# Designing a minibinder against a Hint domain-containing protein

The target is a Hint domain-containing protein from Caldisericum exile, possibly just one domain of it.

Target sequence: MIDLKDKITFGEPVLDRFFNGYSPHEYLLVRFANKVGFITVSDLFSVVTKTSVPKATERMLSKAEDIWIKDIQDEMFVYSMNGFSKVVKIVRRRIYEPIYKIETEHHETIISKSHRFVKLINEEEVLTKAFELKEGDKVYTYSPNNPKIETVLKVQEIKPDFLHVYGVLTEDFGAFVNGIFGKSY

Starting binder sequence: MIEFSEESFRRFERESRKYPQSPKRLRFLKEIAMFMVGDDPEARRELERIFEAFLDAGGDPKKREKARKAFVRVMRRFFEERRRRRRRR

Folding the sequences together gives this model.
């Protein structure tokens, strides 16, 4: 989108450092070779390799920050706003900011403080960070036929039981993760 | 090669032992399983019963393990039945 000016105030293009955020325990709905399944973000990162199928190449963006990127070489998809979207890369990074849990009426997800979501204000889509979501905000959630809109019931900082967070870059810059639609960056 | 349809159940079994799934997380997984089985009334009824068993189990590890095993069993049987039907065509 050429009119995403609110993200430009942070000077952020799509960068390798900004695709982390989800807990390792968050589930994705995945399609590969016309087969559908579900897998956690950490397991997905683990199983895609240079020699596996789906094939991926690995590069270390930063040893000090423990940032690892797997560039997906095969046609692998995760469910997103308009159906399955191709996965471009998966990033694993050591936790570097507080971790938040977002609960809606029927869904929950655990992500880093600044990870971005779409909230709805009078049917208009507004980008927001995880910690800025509040009770009463409307977000997109997964449903088998069409995305639904659910109300955020709780946003809380939690103590993580994990050391790394995971980002997933898709071609449409989003994915349903544990059933809540989040942005790739 | 990763077989996401069948491997999902094996991975769920392992993950749920280390990280017990909350009711909301289970709801997402149920919706995915319903998507995977499609319009199969028997499979959908079994999945409803299994996820209700997860909800009723709360934090009871014995009840959670029973429900987890039933989930894996139903999905494996469903995919085996689908393979048999496709061979007949």
């Amino acid at each position: 989108m050429i009119d995403l000016k609110d993200k430009i105030t942070f000077g952020e293009p799509v960068l390798d450092r900004f695709f982390n955020g989800y807990s390792p325990h968050e589930y994705l709905l995945v399609r590969f070779a016309n087969k559908v399944g579900f897998i956690t973000v950490s397991d997905l990162f683990s199983v895609v390799t240079k020699t596996s199928v789906p094939k991926a190449t690995e590069r270390m963006l930063s040893k000090a920050e423990d940032i690892w990127i797997k560039d997906i070489q095969d046609e692998m998809f995760v469910y997103s706003m308009n159906g399955f979207s191709k996965v471009v890369k998966i990033v694993r990074r050591r936790i570097y900011e507080p971790i938040y849990k977002i609960e809606t009426e029927h869904h929950e997800t655990i992500i880093s403080k600044s990870h971005r979501f779409v909230k709805l204000i009078n049917e208009e889509e507004v980008l927001t960070k995880a910690f800025e979501l509040k009770e009463g905000d409307k977000v997109y959630t997964y449903s088998p036929n069409n995305p639904k809109i659910e109300t955020v019931l709780k946003v809380q900082e939690i103590k993580p039981d994990f050391l790394h967070v995971y980002g997933v870059l898709t071609e449409d810059f989003g994915a349903f993760v544990n059933g809540i639609f989040g942005k790739s960056y | 090669m990763i077989e996401f349809s069948e491997e999902s159940f094996r991975r769920f079994e392992r993950e749920s032992r280390k990280y017990p799934q909350s009711p909301k997380r289970l709801r997402f997984l149920k919706e995915i399983a319903m998507f995977m089985v499609g319009d199969d009334p028997e499979a959908r009824r079994e999945l409803e019963r299994i996820f209700e068993a997860f909800l009723d189990a709360g934090g009871d590890p014995k009840k959670r393990e029973k429900a987890r095993k039933a989930f894996v069993r139903v999905m494996r049987r469903f995919f085996e039945e689908r393979r048999r039907r496709r061979r007949r065509r």

None of these binders has been made or assayed, so all structures and effects on binding are predictions.

Trial 1. Met1Gly/Ser8Ala trims two side chains near the binder's N-terminus. Met1 rests against target Val53, while Ser8, in helix 1, touches target Phe38 and hydrogen-bonds to its backbone. The modelled interaction gets weaker, and the starting design remains the baseline. Gly1 makes a backbone hydrogen bond to target Asn34, and Ala8 lies against Gly37. Binder Arg25 loses a salt bridge and Glu31 a hydrogen bond, so the cost may be spread across the interface.

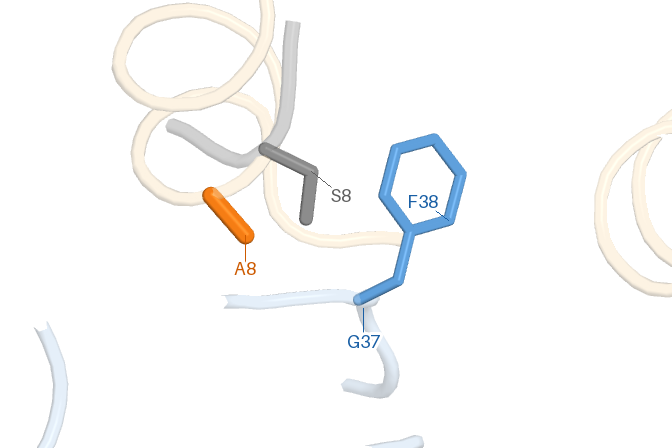
Ser8Ala near target Gly37 and Phe38, with the old side chain in gray, the new one in orange and target residues in blue. Only one of the repeated predictions is pictured each time, with dashes for its possible hydrogen bonds; the discussion ignores those that don't recur across predictions.

Trial 2. In Gln21Met/Lys24Asn, the loop residue Gln21 only grazes target Tyr27. Lys24, in helix 2, forms a salt bridge with target Glu103, hydrogen-bonds to the Thr104 backbone and lies along His106, His107 and Glu108. The pair weakens the modelled interaction and is dropped. Met21 finds no lasting partner. Asn24 keeps the three neighbours and bonds to the His107 backbone, but being short and neutral it cannot replace the salt bridge, a plausible source of the loss.

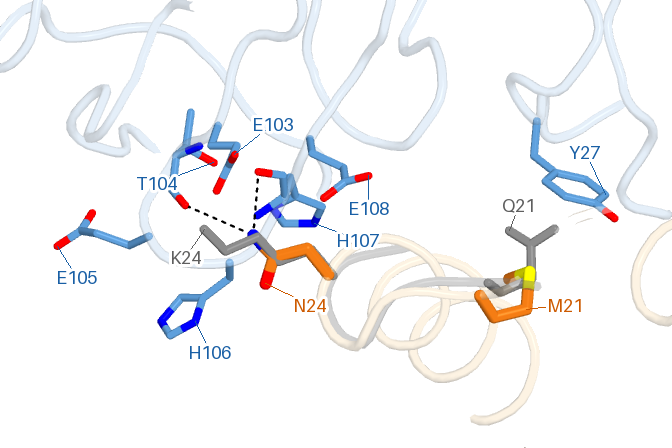
Lys24Asn and Gln21Met with target Tyr27 and the stretch from Glu103 to Glu108.

Trial 3. Ile2Trp/Phe12Leu alters two hydrophobic residues. Ile2, ahead of helix 1, contacts target Val47 and Pro54 and pairs its backbone with Val53; Phe12, within the helix, leans on target Phe38. The modelled interaction becomes much weaker, so neither is kept. Trp2 merely brushes target Phe32 and Val53, and Leu12 contacts Tyr27 in place of Phe38. The indole may be too bulky for that spot, though the lost aromatic contact could matter as much.

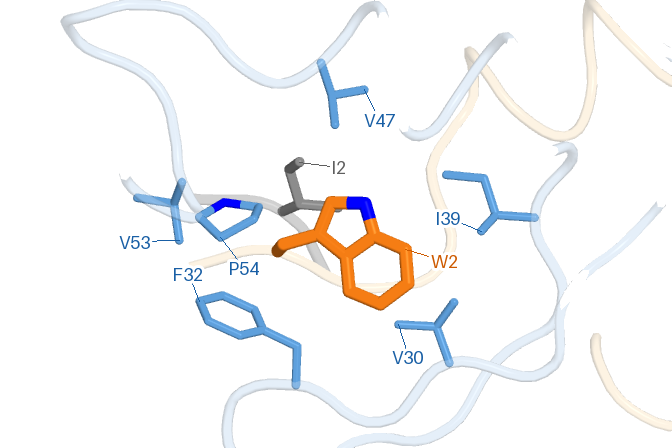
Ile2Trp among target Phe32, Val47, Val53 and Pro54.

Trial 4. Lys24Leu/Ile32Phe changes helix 2 at the lysine that pairs with target Glu103 and at an isoleucine seated on target Leu29 and Phe38. The result is a weaker modelled interaction, and the baseline stands. Leu24 still touches Glu103 but makes neither the salt bridge nor the hydrogen bond to Thr104. Phe32 keeps the isoleucine's partners and adds target Val36. Losing the charge at 24 is again a likely cost, although the larger ring cannot be cleared of blame.

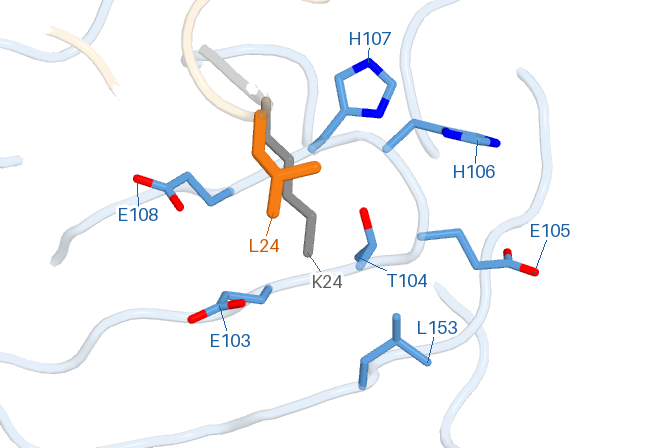
Lys24Leu beside target Glu103, Thr104, His106, His107 and Glu108.

Trial 5. Met1Gly, now alone, removes the terminal side chain that touches target Val53. The modelled interaction is essentially unchanged, and the baseline keeps its methionine. Gly1 has no persistent contact, which suggests that this side chain is dispensable. The loss in trial 1 therefore probably came from Ser8Ala in that setting, or from the combination.

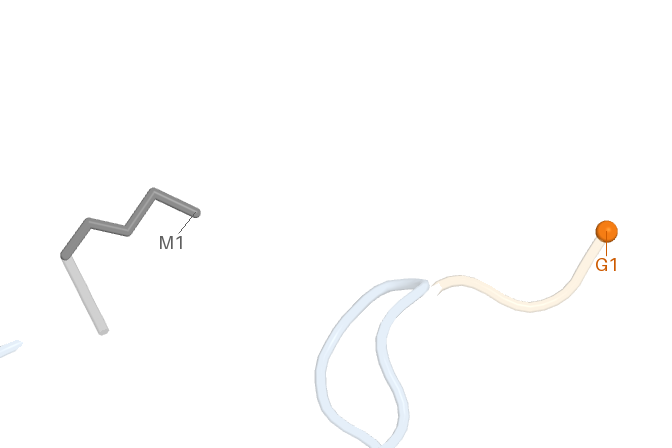
Met1Gly, with the old binder laid onto the new pose and no target residue near enough to draw.

Trial 6. Arg25Thr replaces an arginine early in helix 2 that forms salt bridges with target Glu26 and Glu108. The modelled interaction gets stronger, and this design becomes the baseline. Thr25 sits against target Tyr27 and hydrogen-bonds to Asn178. Exposed salt bridges often yield little once desolvation and the ordering of a long side chain are paid for, and a compact residue offering both a methyl and a hydroxyl seems to fit better here.

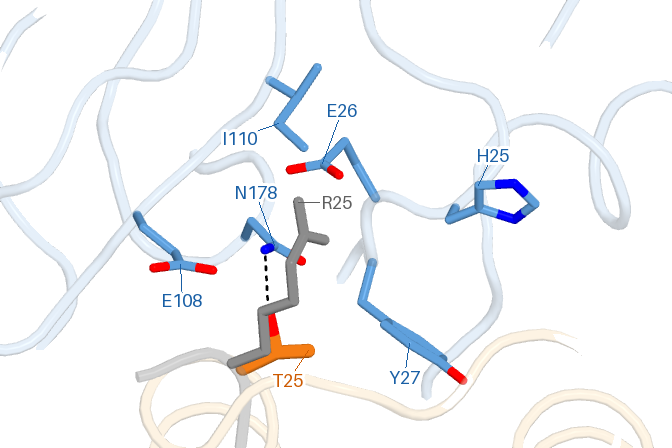
Arg25Thr with target Glu26, Tyr27, Glu108 and Asn178.

Trial 7. Phe9Glu/Tyr19Arg swaps two aromatics for charged residues. Phe9, in helix 1, touches target Phe38, and Tyr19, in the following loop, lies against target His25. The modelled interaction weakens, and the pair is set aside. Arg19 stays on His25, hydrogen-bonds to it and gains a salt bridge with target Asp161, whereas Glu9 leaves the interface. Binder Glu15 also loses its bond to His25. Uncovering part of Phe38 may outweigh the new polar contacts.

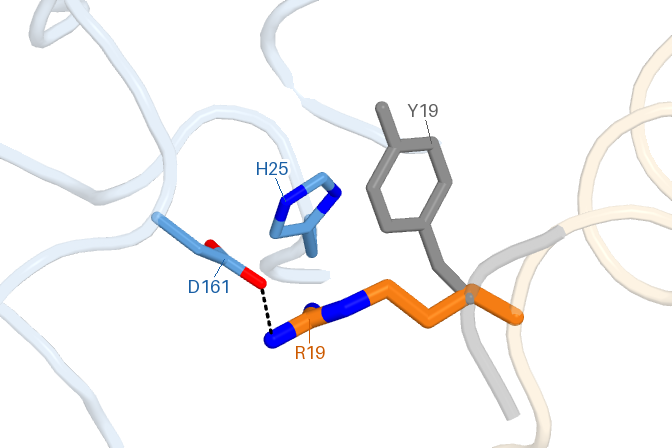
Tyr19Arg next to target His25 and Asp161.

Trial 8. Ser5Leu/Gln21Leu introduces two leucines. Ser5, at the start of helix 1, skims target Lys35, Val36 and Gly37, while Gln21 in this baseline hydrogen-bonds to target Tyr27. Together they strengthen the modelled interaction, and both are carried forward. Leu21 settles against the Tyr27 ring, and Leu5 makes only glancing contact with Val36 and Gly37. Nonpolar cover for the tyrosine is an attractive explanation, but the two substitutions are not separated.

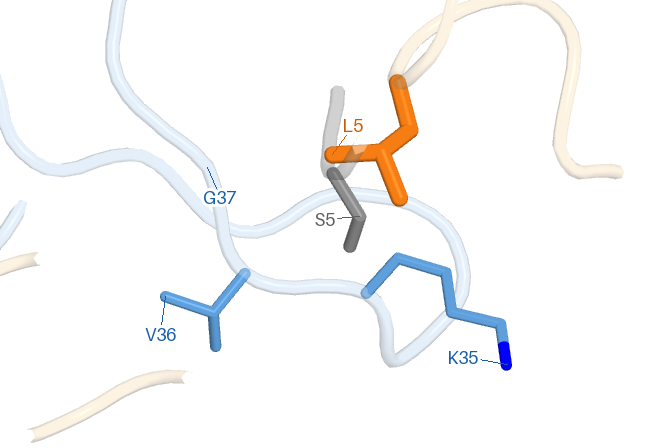
Ser5Leu alongside target Lys35, Val36 and Gly37.

Trial 9. Phe35Ala removes a ring in helix 2 that contacts target Val36 and Phe84. The modelled interaction comes out weaker, so Phe35 stays. Alanine holds no contact with the target, and a few new contacts along binder helix 1 do not compensate. This hydrophobic patch appears to need a side chain large enough to reach it.

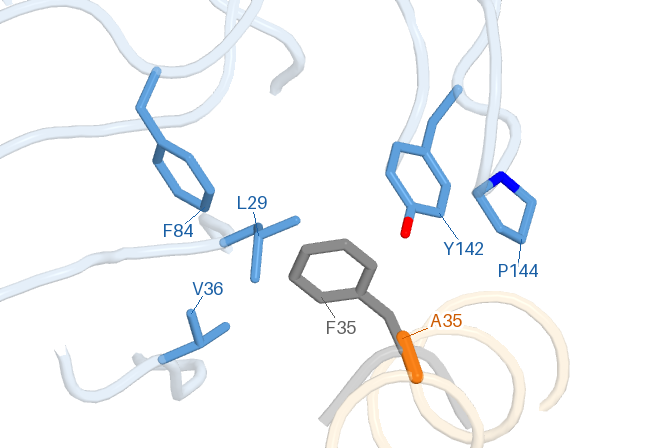
Phe35Ala facing target Leu29, Val36 and Phe84.

Trial 10. Leu29Gln puts an amide in helix 2 where the binder's leucine meets target Tyr27 and Phe38. The modelled interaction is far weaker, and the substitution is discarded. No reliable bound arrangement emerges, so there are no new contacts to interpret. The inference is that these two rings favor leucine's shape and nonpolar surface, and glutamine offers neither.

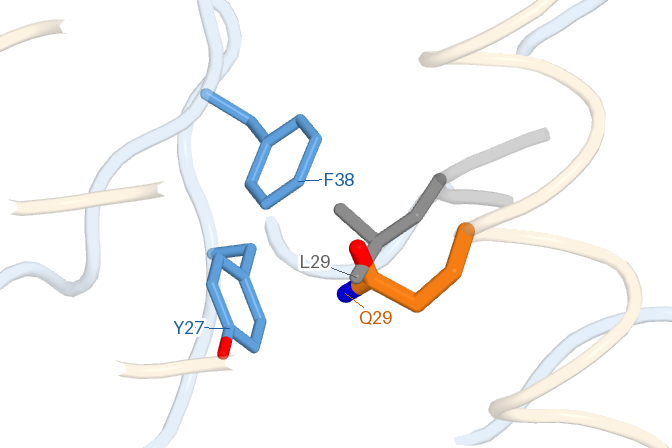
Leu29Gln with target Tyr27 and Phe38.

Trial 11. Leu29Met exchanges the same leucine, against target Tyr27 and Phe38, for an unbranched hydrophobic residue. Here too the modelled interaction weakens sharply, and Leu29 is retained. Met29 reaches both rings, while target Phe38 loses binder Phe71 and picks up Phe9. The contacts hardly explain so large a drop. Taken with the glutamine result, it suggests that leucine's branched shape matters as well as its hydrophobicity.

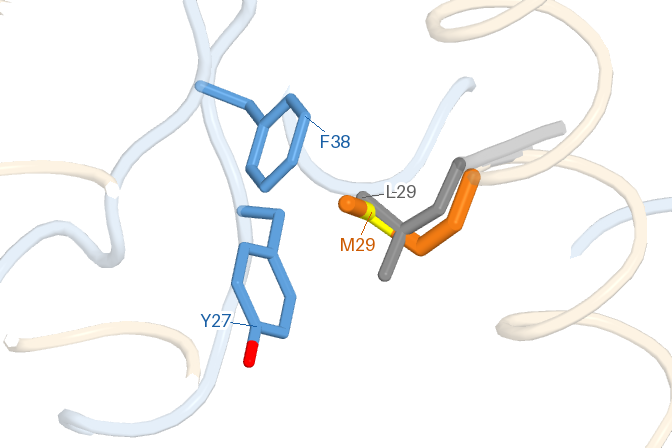
Leu29Met with target Tyr27 and Phe38.

Trial 12. Ser8Ala/Glu31Gln changes one residue in each of the first two helices. Ser8 now rests on target Ile39, without its original hydrogen bond, and Glu31 touches target Tyr142. The modelled interaction grows stronger, giving a new baseline. Ala8 keeps Ile39, Gln31 contacts both Tyr142 and Pro144, and binder Phe4 gains target Met76 while losing Val30. A neutral amide may sit more easily on these rings than a carboxylate, and with no hydrogen bond left to lose, alanine may be better tolerated than in trial 1. Neither can take sole credit.

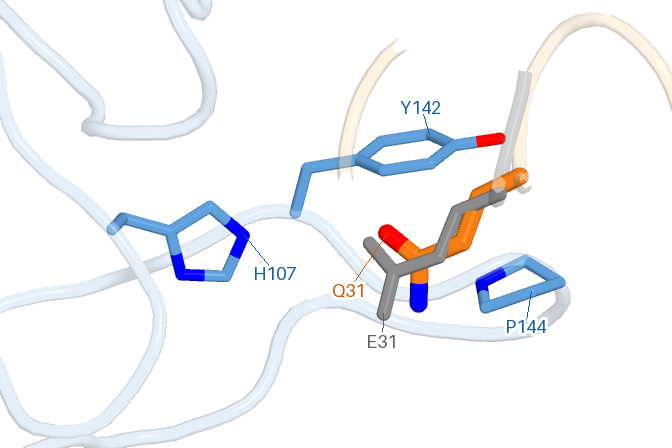
Glu31Gln near target His107, Tyr142 and Pro144.

Trial 13. Leu5Gly/Thr25Arg revisits two positions. Leu5 by now lies against target Lys35 and Val36, and Thr25 touches target Tyr27 and hydrogen-bonds to Asn178. The modelled interaction gets weaker, leaving the baseline as it is. Gly5 has no lasting contact. Arg25 recovers its salt bridges to target Glu26 and Glu108 and bonds to the His25 backbone, but gives up Tyr27 and the hydrogen bond to Asn178. This agrees with the preference for threonine in trial 6, though glycine may also loosen helix 1.

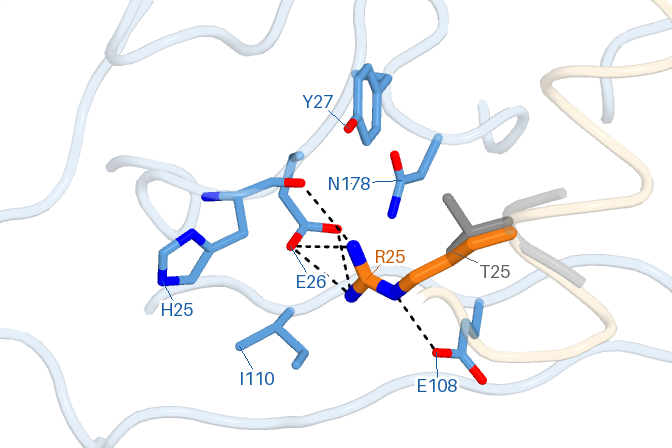
Thr25Arg with target His25, Glu26, Tyr27, Glu108 and Asn178.

Trial 14. Glu15Arg/Tyr19Arg brings in two positive charges. Glu15, in helix 1, hydrogen-bonds to target His25, touches Thr40 and sits near the like-charged Asp43; Tyr19 also contacts His25. The modelled interaction stays about the same, and the pair is not adopted. Arg15 forms a salt bridge with Asp43 and hydrogen bonds with His25, Thr40 and Ser42, while Arg19 again pairs with target Asp161. The extra contacts bring no net gain, perhaps because water already satisfies these groups well.

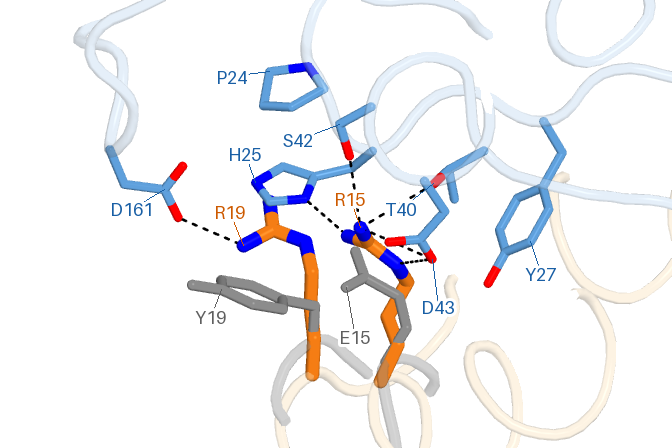
Glu15Arg and Tyr19Arg with target His25, Thr40, Ser42, Asp43 and Asp161.

Trial 15. Phe4Trp/Arg11Pro alters helix 1 twice. Phe4 nestles among target Phe32, Ile39, Leu44, Val47, Pro54 and Met76. Arg11 forms a salt bridge with target Asp43, hydrogen-bonds to Ser46 and touches Val47. The modelled interaction weakens greatly, and both are rejected. Trp4 stays in the pocket, trading Phe32 for Val53, while Pro11 only touches Asp43. Proline removes the polar links and probably distorts the helix, but the tryptophan may also crowd the pocket.

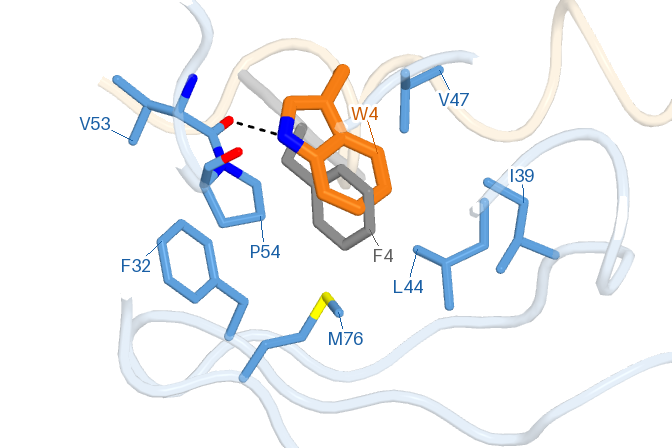
Phe4Trp among target Phe32, Ile39, Leu44, Val47, Val53, Pro54 and Met76.

Trial 16. Tyr19Glu places an acid in the loop where tyrosine rests on target His25. A much weaker modelled interaction follows, and Tyr19 remains. Glu19 loses His25 and lies close to target Asp161, and the nearby binder Leu21 comes away from Tyr27. Charge repulsion is a likely contributor, consistent with arginine pairing with Asp161 in trials 7 and 14.

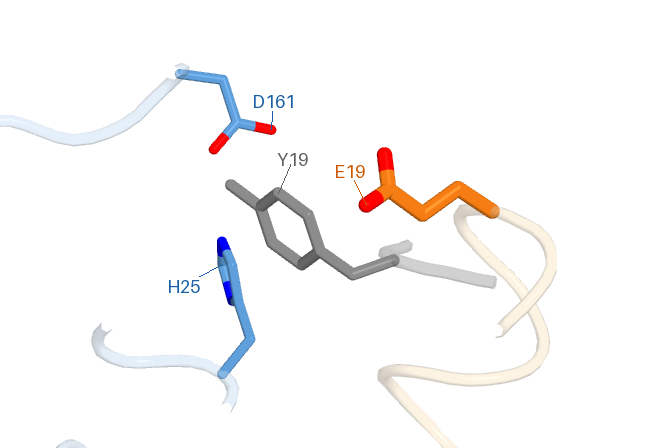
Tyr19Glu next to target His25 and Asp161.

Trial 17. Ile32Ala shortens the helix 2 residue that contacts target Leu29 and Phe38. This weakens the modelled interaction, and the baseline is kept. Ala32 makes only faint contact with those two and with Tyr142, so it probably leaves a gap in the hydrophobic centre of the interface.

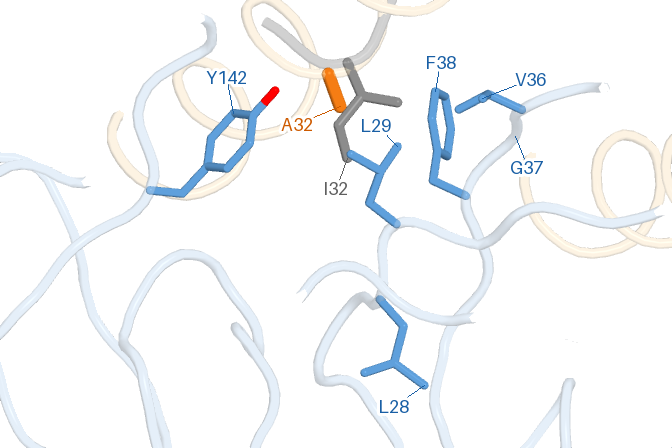
Ile32Ala facing target Leu29, Phe38 and Tyr142.

Trial 18. Ile32Lys puts a long, charged side chain at that same position over target Leu29 and Phe38. The modelled interaction gets much weaker, and Ile32 stays. The prediction yields no dependable placement of the binder. Burying a charge against nonpolar residues would be expected to cost more than the gap left by alanine, which fits the larger loss.

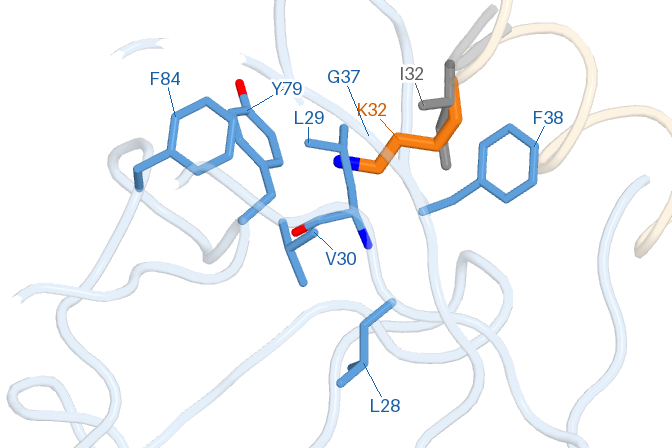
Ile32Lys, with the variant laid onto the earlier design's pose, near target Leu29, Phe38 and Phe84.

The best design overall is the one from trial 12, carrying Ser5Leu/Ser8Ala/Gln21Leu/Arg25Thr/Glu31Gln. Its modelled interaction is much stronger than that of the starting design, and its interface is predicted with confidence.

Final binder sequence: MIEFLEEAFRRFERESRKYPLSPKTLRFLKQIAMFMVGDDPEARRELERIFEAFLDAGGDPKKREKARKAFVRVMRRFFEERRRRRRRR

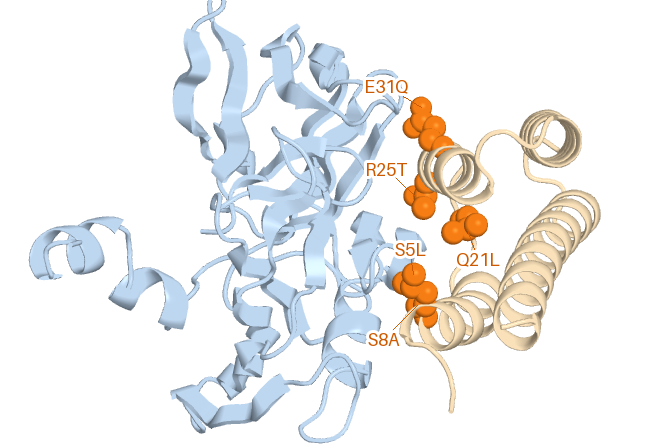
The whole final complex, with the target in pale blue, the binder in pale orange and the side chains that differ from the start as orange spheres.

The predictions favor a binder that covers the target's hydrophobic surface around Tyr27, Leu29, Val36, Phe38 and Phe84 with well-fitted side chains. Helix 2 supplies the clearest cases: leucine at 29, where even methionine is costly, isoleucine at 32 and phenylalanine at 35. In helix 1, Phe4 fills the pocket by target Ile39 and Leu44, and Phe12 lies on Tyr27 and Phe38, though both were changed only in pairs.

Around this core, the predictions favor a compact threonine at binder position 25, reaching target Tyr27 and Asn178, and a tyrosine at 19 against target His25. Paired substitutions support keeping Lys24 and Arg11 opposite target Glu103 and Asp43, and adopting Leu5, Ala8, Leu21 and Gln31. The models argue against shrinking the core residues or making them polar, against an acid near target Asp161 and, less certainly, against proline within helix 1 or tryptophan at 2 or 4. Extra salt bridges at the rim are not enough to strengthen the predicted binding.